# Substitutions in a nanobody designed against HPr

The target is the phosphocarrier protein HPr from Bacillaceae.

Target sequence: MESTEHFSIAQNFSSKKVFQLVSVANQFESNILIELNEKKLNAKSLLSVGMLHGLNGRICVHAEGTDSKTALHELKRICLD

Starting nanobody, numbered sequentially along the chain: EVQLVESGGGLVQPGGSLRLSCAASGFTFTSDDIIGWVRRAPGKGEELVAYILLGSGETWYADSVKGRFTISADISKNTAYLQMNSLRVEDTAVYYCARFSDGYGGGGDLYYWGQGTLVTVSS

Co-folded model of the target and the binder:
């Protein structure tokens, strides 16, 4: 199963948000990619997601797996919170 | 010149213990910092293991290590630690520490990675 969400982030990603995003993504079985400004980032990798630190803009989150819809829902909640 | 240096890795038997260190050089840890440990195992992607918010002391652990690993930091020594107890073969990985700061809103240059330290758990 694949699921995709598009949404906008108005406020810059804080350090805490980066860690929260990675920690939650790792609780899901799905493979999860975050796309911002043509960068494709593995949501389970702190090295990757760390590149969002201090950035904002339109993002696209792709998830593939049996829990992909739940994963996207939780990640969107964290990004918009 | 700015770097994080991991140490303390090695070969241990299952059930054993190791203490990893992550020392800052060229800068100092502050209360605005978050220090995390990540690991990369053969054939697996990166896994965030634990992190600590230096300002509040708040910690977080992955379910795979809860109750066995403890993260801590000594700001006066510019060093963070990961105490690993009851080690399992599945804990075999290269462990990296990372530092992020909320003092500024910038990207990239506000975080650092070390070169990693290898932990091998094998009988």
């Amino acid at each position: 199963m694949e699921s995709t969400e598009h949404f906008s982030i108005a406020q810059n990603f804080s350090s805490k948000k980066v860690f929260q995003l990675v920690s939650v993504a790792n609780q899901f079985e799905s493979n999860i990619l975050i796309e911002l400004n043509e960068k494709k980032l593995n949501a389970k990798s702190l090295l990757s997601v760390g590149m969002l630190h201090g950035l904002n803009g339109r993002i696209c989150v792709h998830a593939e797996g049996t829990d992909s819809k739940t994963a996207l829902h939780e990640l969107k909640r964290i990004c918009l919170d | 010149e700015v770097q994080l240096v991991e140490s303390g890795g090695g070969l241990v038997q299952p059930g054993g213990s190791l203490r990893l260190s992550c020392a800052a050089s060229g800068f100092t840890f502050t209360s605005d910092d978050i220090i995390g440990w990540v690991r990369r195992a053969p054939g697996k992607g990166e896994e965030l293991v634990a992190y600590i918010l230096l300002g509040s002391g708040e910690t977080w652990y992955a379910d795979s290590v809860k109750g066995r690993f403890t993260i801590s930091a000594d700001i006066s020594k510019n060093t963070a630690y990961l105490q690993m107890n009851s080690l399992r073969v599945e804990d075999t990985a290269v462990y990296y520490c990372a530092r992020f700061s909320d003092g500024y809103g910038g990207g990239g240059d506000l975080y650092y990675w070390g070169q990693g330290t290898l932990v091998t758990v094998s009988s």

All structures are computed, and each effect on binding is a judgment drawn from a model's assessment of the interface rather than a measurement.

(1) The first variant changes the starting nanobody, the initial template, from Y to I at position 51 in CDR2, and from G to Q at position 105 and L to S at position 110 in CDR3. Y51 rests against target F19, while G105 and L110 only graze target N12 and H53, respectively. The combination is predicted to be harmless but brings no gain, so it is not kept. I51 still meets target F19, S110 hydrogen-bonds to target H53, and Q105 finds no lasting partner. Nonpolar contacts are both gained and lost elsewhere, and these shifts may cancel.

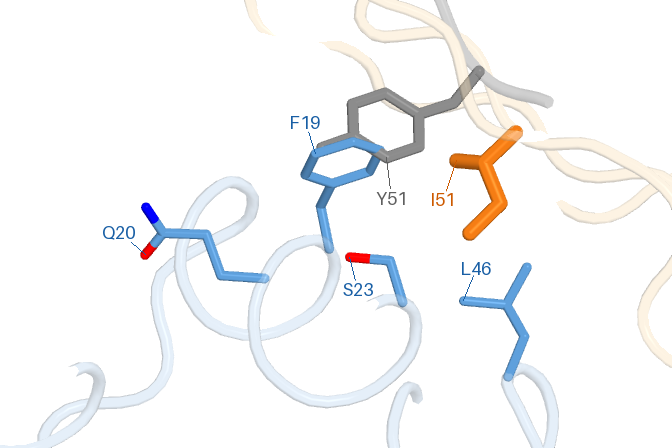
Y to I at position 51 near target F19, with the old side chain in gray, the new one in orange and target residues in blue. Dashes in these pictures mark polar contacts in a single prediction; some don't hold up in repeat predictions, and the text doesn't count them.

(2) The substitution is S to Y at position 101 in CDR3, where the serine backbone hydrogen-bonds to target S15. It is predicted to destabilize the complex severely, and the template stands. The variant cannot be placed reliably on the target, so its contacts are unknown. A bulky ring may prevent the loop from presenting its backbone to target S15.

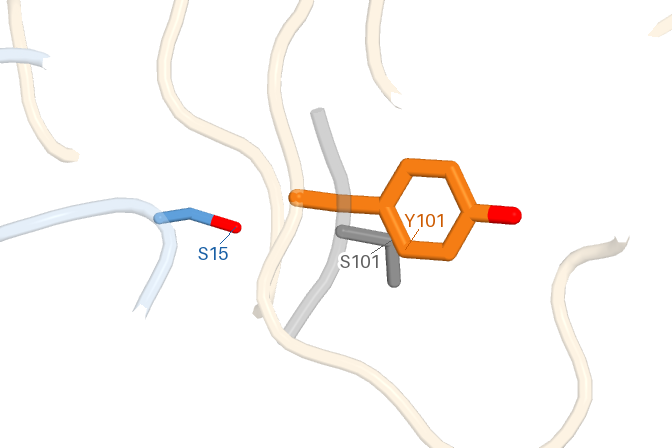
S to Y at position 101, beside target S15.

(3) This variant combines Y to V at position 51, F to Y at position 100 and S to H at position 101. In the template, Y51 touches target F19, F100 in CDR3 lies against target F19, L46, G50 and H53, and S101 bonds to target S15. The set is predicted to be very harmful and is dropped. No dependable arrangement of the complex emerges. Another ring at position 101 is a plausible cause, although the three effects cannot be separated.

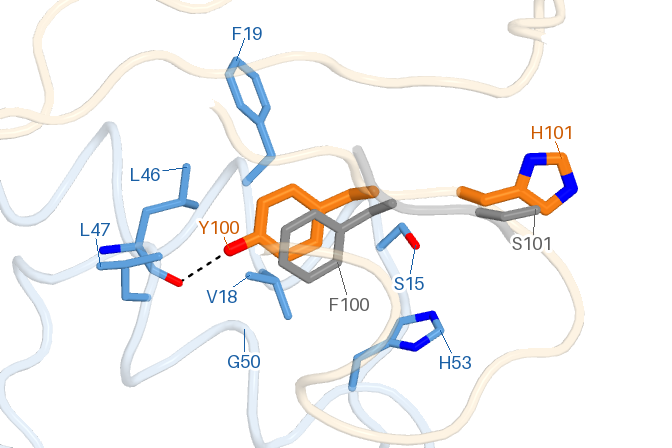
F to Y at position 100 and S to H at position 101, with target S15, F19, L46 and H53.

(4) I to F at position 34 in CDR1 is paired with Y to I at position 51. I34 contacts target S15, K16 and F19, the last of which it shares with Y51. The pair is predicted to be neutral, leaving the template unchanged. F34 reaches target S15, V18 and F19, and I51 stays on F19, but binder L48 and F100 lose touch with that ring. Packing around it appears to be redistributed without net benefit.

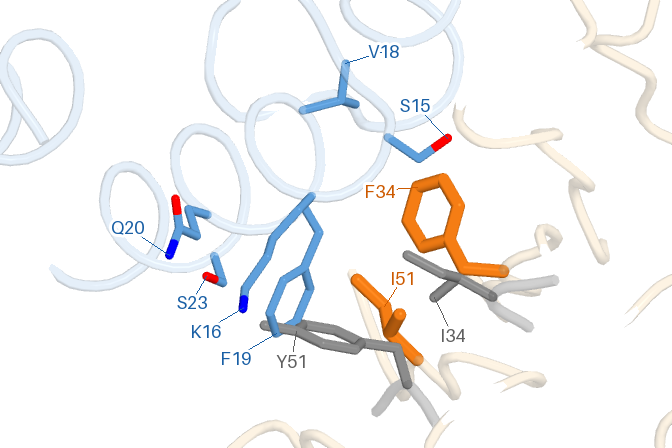
I to F at position 34 and Y to I at position 51, with target S15, K16, V18 and F19.

(5) G to Y at position 105 replaces a CDR3 residue that only brushes target N12. The substitution is predicted to be harmless and is not carried forward. Y105 forms no persistent contact, although binder D109 now touches target H53. The position probably faces away from the interface, which also fits the glutamine in variant 1.

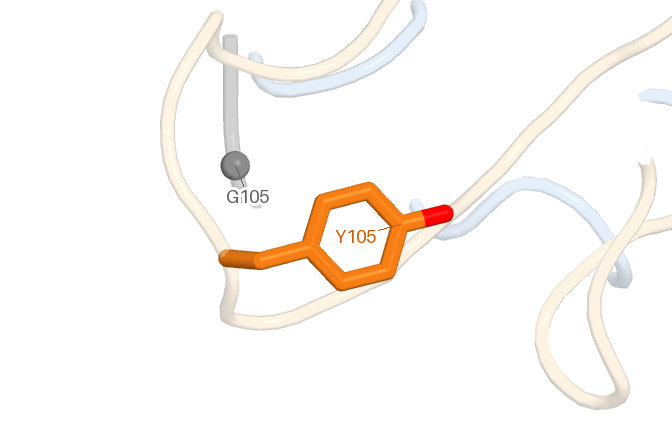
G to Y at position 105, with the old binder overlaid on the new pose and no target residue near enough to draw.

(6) The substitutions are Y to T at position 51, S to F at position 101 and D to H at position 102. Y51 contacts target F19 and S101 bonds to target S15. D102, in CDR3, sits against target S14 and S15 and hydrogen-bonds to both the backbone and side chain of S15. The variant is predicted to destabilize the complex greatly and is discarded. Its placement is too uncertain to give contacts. Either CDR3 substitution could disrupt the bonding to target S15.

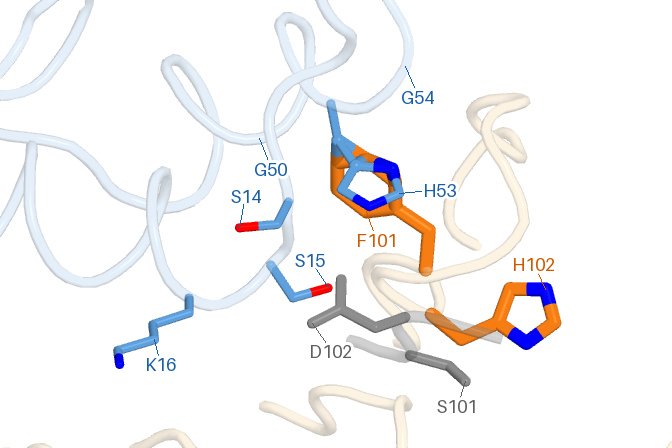
D to H at position 102 and S to F at position 101, near target S14, S15 and H53.

(7) D to L at position 102 alone replaces the aspartate that engages target S14 and S15. This is predicted to be very harmful, and the template keeps D102. The model finds no trustworthy binding geometry. Leucine is close to aspartate in size but its side chain cannot accept hydrogen bonds, so the loss of the bonds to target S15 is the likely cause.

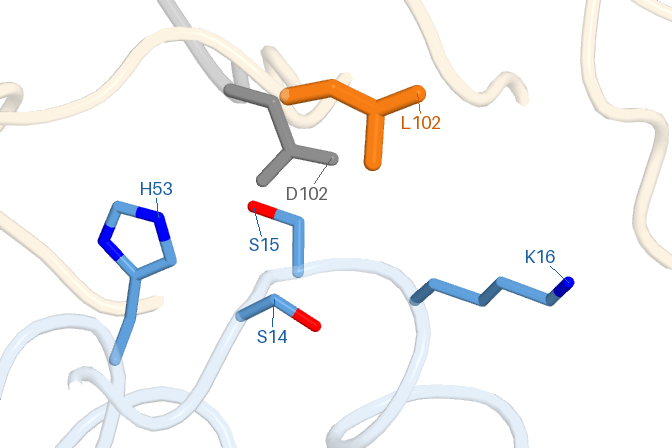
D to L at position 102, with target S14, S15, K16 and H53.

(8) S to N at position 101 alters the residue whose main chain bonds to target S15. Predicted stability is essentially unchanged, and serine stays. N101 preserves the same backbone bond. Set beside variant 2, this suggests that the position accepts a small polar side chain more readily than a ring.

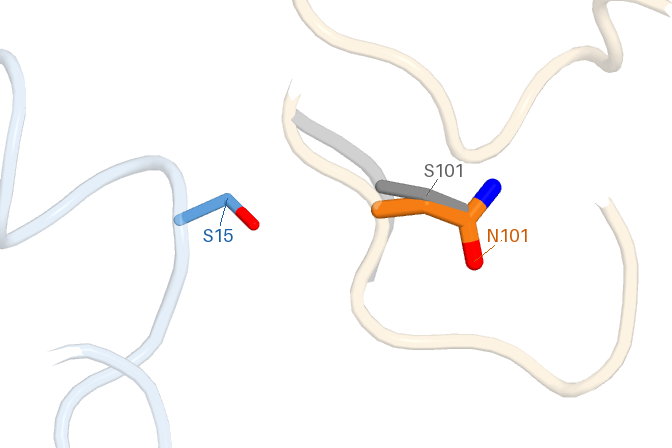
S to N at position 101, beside target S15.

(9) Y to F at position 111 removes the hydroxyl from a CDR3 ring in marginal contact with target L47 and G50. The change is predicted to be harmless, without displacing the template. F111 settles more firmly against both residues, and binder V38 gains contact with target L47. The hydroxyl seems dispensable beside this nonpolar patch.

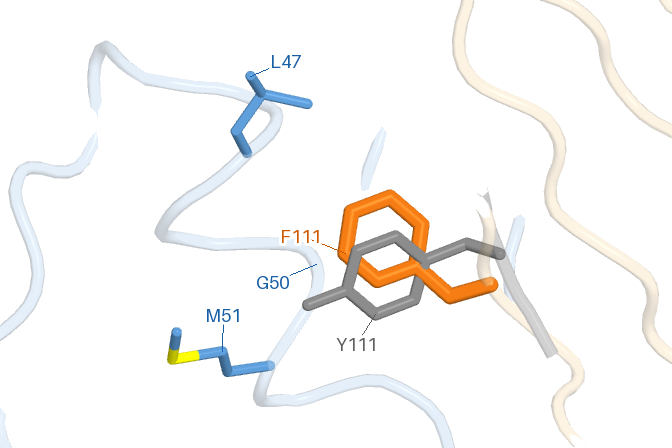
Y to F at position 111, with target L47, G50 and M51.

(10) This variant carries L to D at position 53 in CDR2 and G to M at position 107 in CDR3. L53 has no consistent target contact, and G107 skims target H53. The pair is predicted to be helpful and becomes the template. D53 lies just within reach of target K16, while M107 has no stable partner. Attraction between the carboxylate and the lysine may contribute, but such sparse contacts do not establish which substitution matters.

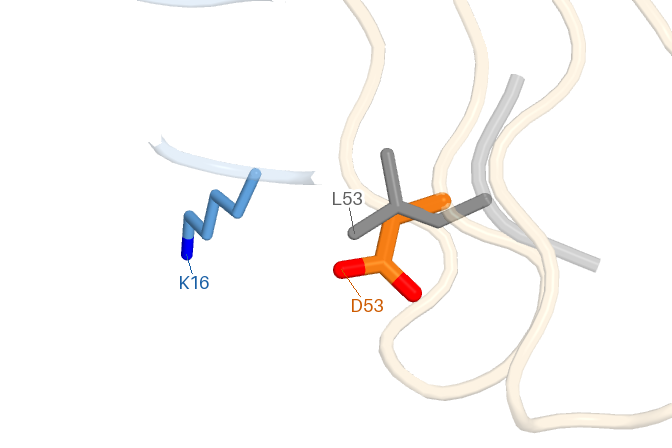
L to D at position 53, near target K16.

(11) The new template receives I to F at position 34, L to G at position 110 and Y to F at position 111. I34 contacts target S15, K16 and F19, L110 has no regular partner, and Y111 lightly touches target L47, G50 and M51. Together they are predicted to stabilize the complex, and all three are carried forward. F34 keeps the partners of I34, G110 grazes target H53, and F111 presses against target L47, G50 and M51. The binder S101 backbone also gains a bond to target H53. Both phenylalanines appear in earlier neutral variants, so the gain may reflect a loop adjustment allowed by glycine, or the combination as a whole.

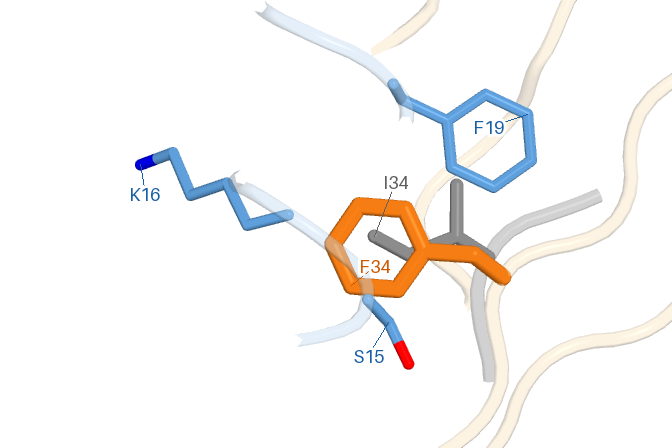
I to F at position 34, with target S15, K16 and F19.

(12) F to A at position 100 removes a ring that contacts target S15, V18, F19, L46, G50 and H53. The substitution is predicted to be helpful and enters the template. A100 touches only target S15, but the backbones of binder S101 and D102 both gain hydrogen bonds to that serine, and F111 extends to target L46. The smaller side chain probably lets CDR3 seat more closely, outweighing the contacts lost with the ring.

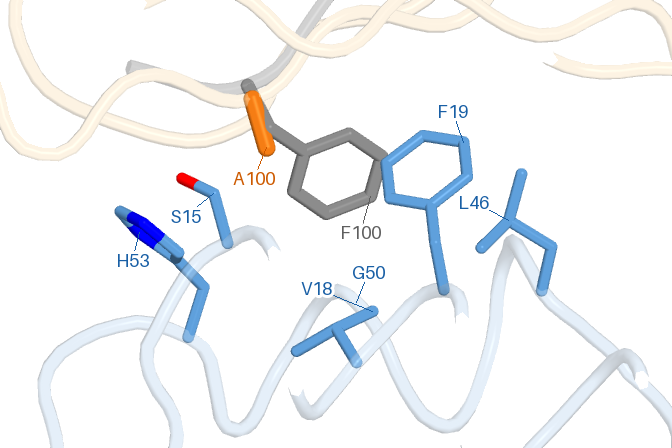
F to A at position 100, among target S15, V18, F19, L46, G50 and H53.

(13) D to Y at position 102 replaces an aspartate that now hydrogen-bonds to target H53 as well as S15 and lies against target S14. It is predicted to destabilize the complex strongly and is rejected. Y102 touches target S15 and K16 and retains the bond from its own backbone, but the side-chain bonds disappear. As in variant 7, nonpolar bulk seems unable to stand in for the carboxylate.

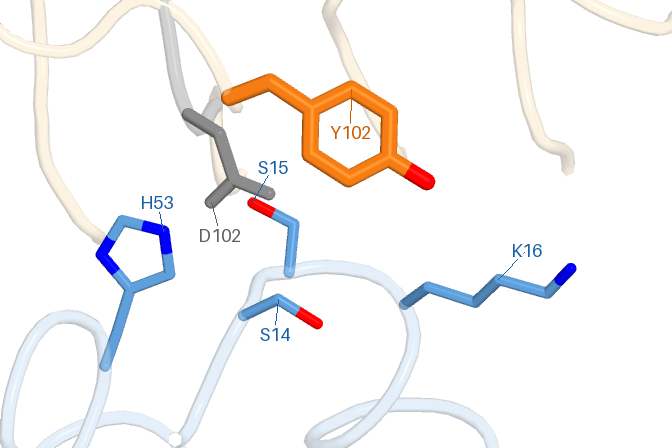
D to Y at position 102, with target S14, S15, K16 and H53.

(14) F to T at position 34 is combined with F to M at position 111. F34 covers target S15, K16 and F19, and F111 covers target L46, L47, G50 and H53. The variant is predicted to be very harmful, so both rings stay. T34 reaches only target F19, M111 shifts to target F19 and L46, and the backbones of binder S101 and D102 release target S15. One or both rings may brace the loop as well as cover the target surface.

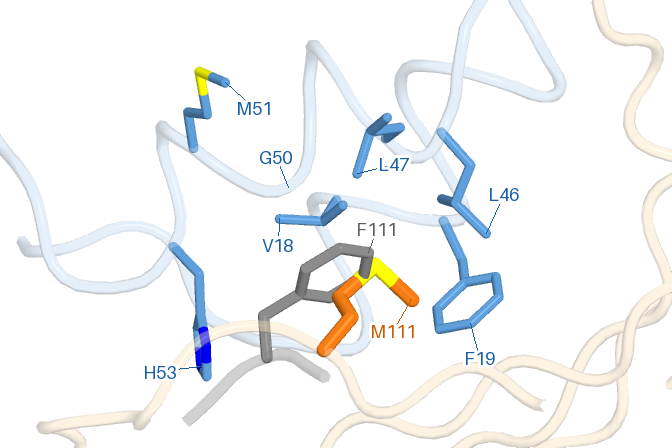
F to M at position 111, with target F19, L46, L47, G50 and H53.

(15) The substitutions are F to Q at position 34, A to Y at position 100 and F to R at position 111. F34 touches target S15, K16 and F19, A100 touches target S15, and F111 touches target L46, L47, G50 and H53. A large destabilization is predicted, and the template is retained. Q34 keeps the same partners and Y100 recovers most of those of the former F100, but R111 makes no sustained contact. Both CDR3 backbone bonds to target S15 are lost. Renewed bulk at position 100 and a charge facing a nonpolar patch are both plausible causes.

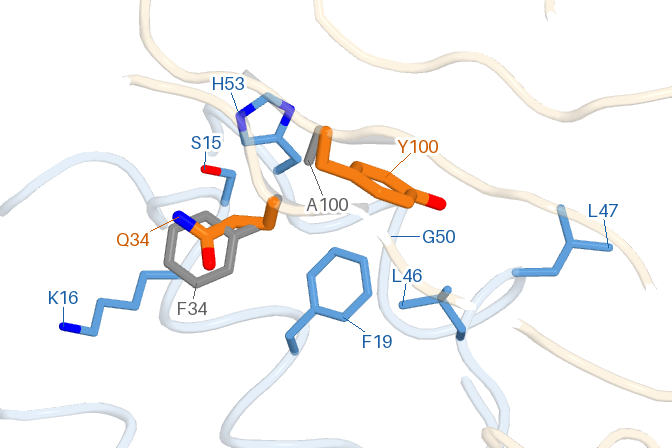
A to Y at position 100 and F to Q at position 34, with target S15, K16, F19, L46 and H53.

(16) This variant has F to L at position 34, I to L at position 35 and D to T at position 102. F34 contacts target S15, K16 and F19, its CDR1 neighbor I35 scarcely reaches F19, and D102 bonds to target S15 and H53. The set is predicted to be severely harmful and is not kept. The modelled complex is too uncertain to interpret. Variants 7 and 13 point to the missing aspartate, though the CDR1 substitutions may contribute.

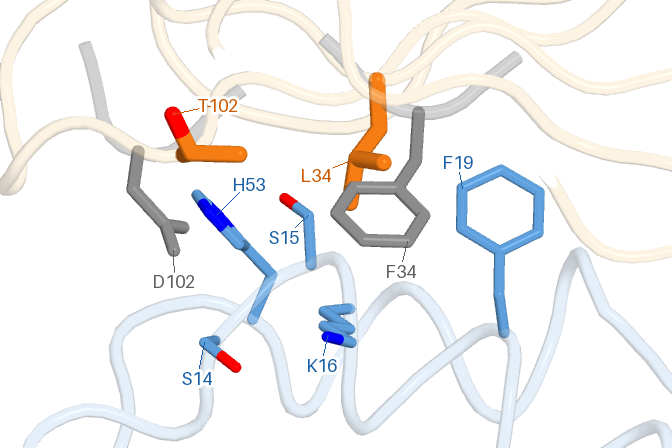
D to T at position 102 and F to L at position 34, with target S14, S15, K16, F19 and H53.

(17) A to R at position 100 lengthens a side chain that touches only target S15. It is predicted to be harmful, and alanine remains. R100 hydrogen-bonds to target S15 and the backbones of target F13 and G50, and lies against target V18 and H53. However, binder S101 loses its backbone bonds to target S15 and H53, and the D102 backbone releases S15. The arginine seems to gain its contacts by displacing the loop, consistent with a preference for a small residue here.

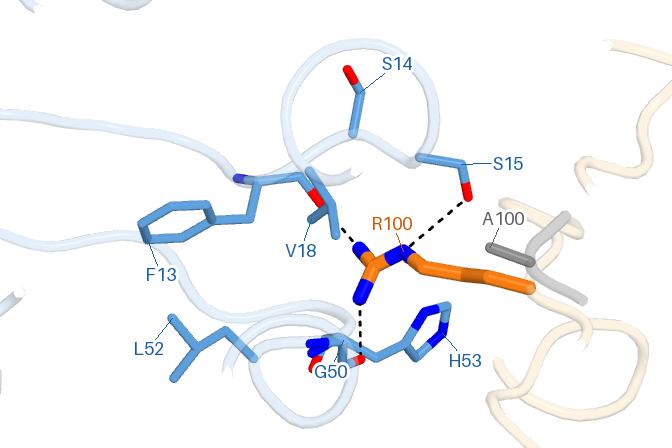
A to R at position 100, with target F13, S15, V18, G50 and H53.

(18) I to Y at position 35 accompanies A to V at position 98, at the base of CDR3. I35 has only faint contact with target F19, as does A98 with target F19, L46 and L47. The pair is predicted to destabilize the complex greatly and is dropped. V98 meets target L46, while Y35 has no lasting target contact. Binder E46 loses its packing against target L47, A100 leaves target S15, and S101 loses its bond to target H53. Added bulk at either position may distort the support beneath CDR3.

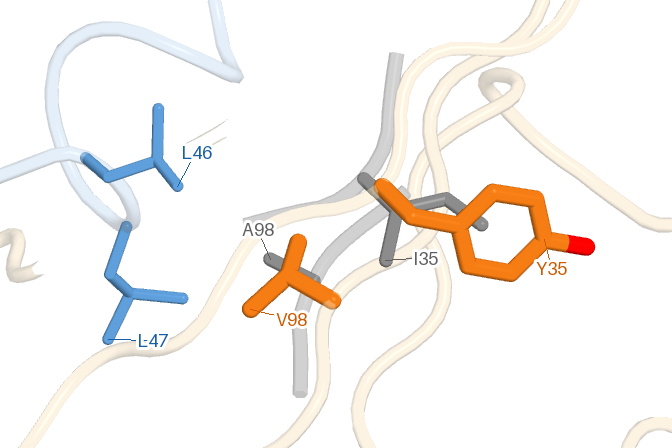
A to V at position 98 and I to Y at position 35, with target L46 and L47.

The best design is variant 12, predicted to form a much more stable complex than the starting nanobody. It carries I to F at position 34, L to D at position 53, F to A at position 100, G to M at position 107, L to G at position 110 and Y to F at position 111.

Final sequence: EVQLVESGGGLVQPGGSLRLSCAASGFTFTSDDFIGWVRRAPGKGEELVAYIDLGSGETWYADSVKGRFTISADISKNTAYLQMNSLRVEDTAVYYCARASDGYGGMGDGFYWGQGTLVTVSS

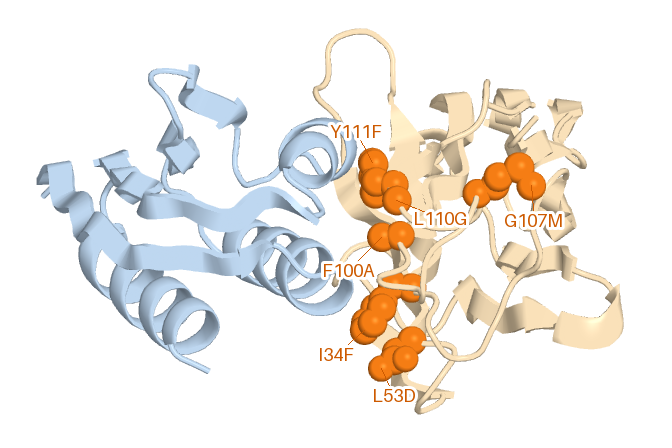
The final complex, with the target in pale blue, the binder in pale orange and side chains that differ from the start as orange spheres.

The predictions favor a binder that hydrogen-bonds to target S15 and H53 through CDR3 while covering the nonpolar surface around target F19, L46, L47 and G50. In the binder, this means aspartate at position 102, a small polar residue such as serine or asparagine at 101, and alanine at 100, where larger residues make more contacts yet fare worse. Aromatic rings at positions 34 and 111 suit the flanking surfaces. Binder D53, M107 and G110 belong to helpful combinations, but their individual value is unresolved.

The rest of the modelled interface comes from binder Y51 on target F19, binder E46 bonding to target S45 and the backbone of L46 and L47, and the nonpolar binder residues V38, L48, W60 and W113. Of these only Y51 is varied, and isoleucine appears tolerated there. The predictions disfavor replacing D102, placing a ring at position 101 and enlarging position 100. On the weaker evidence of combined substitutions, they also disfavor giving up both rings at positions 34 and 111 or adding bulk at positions 35 and 98.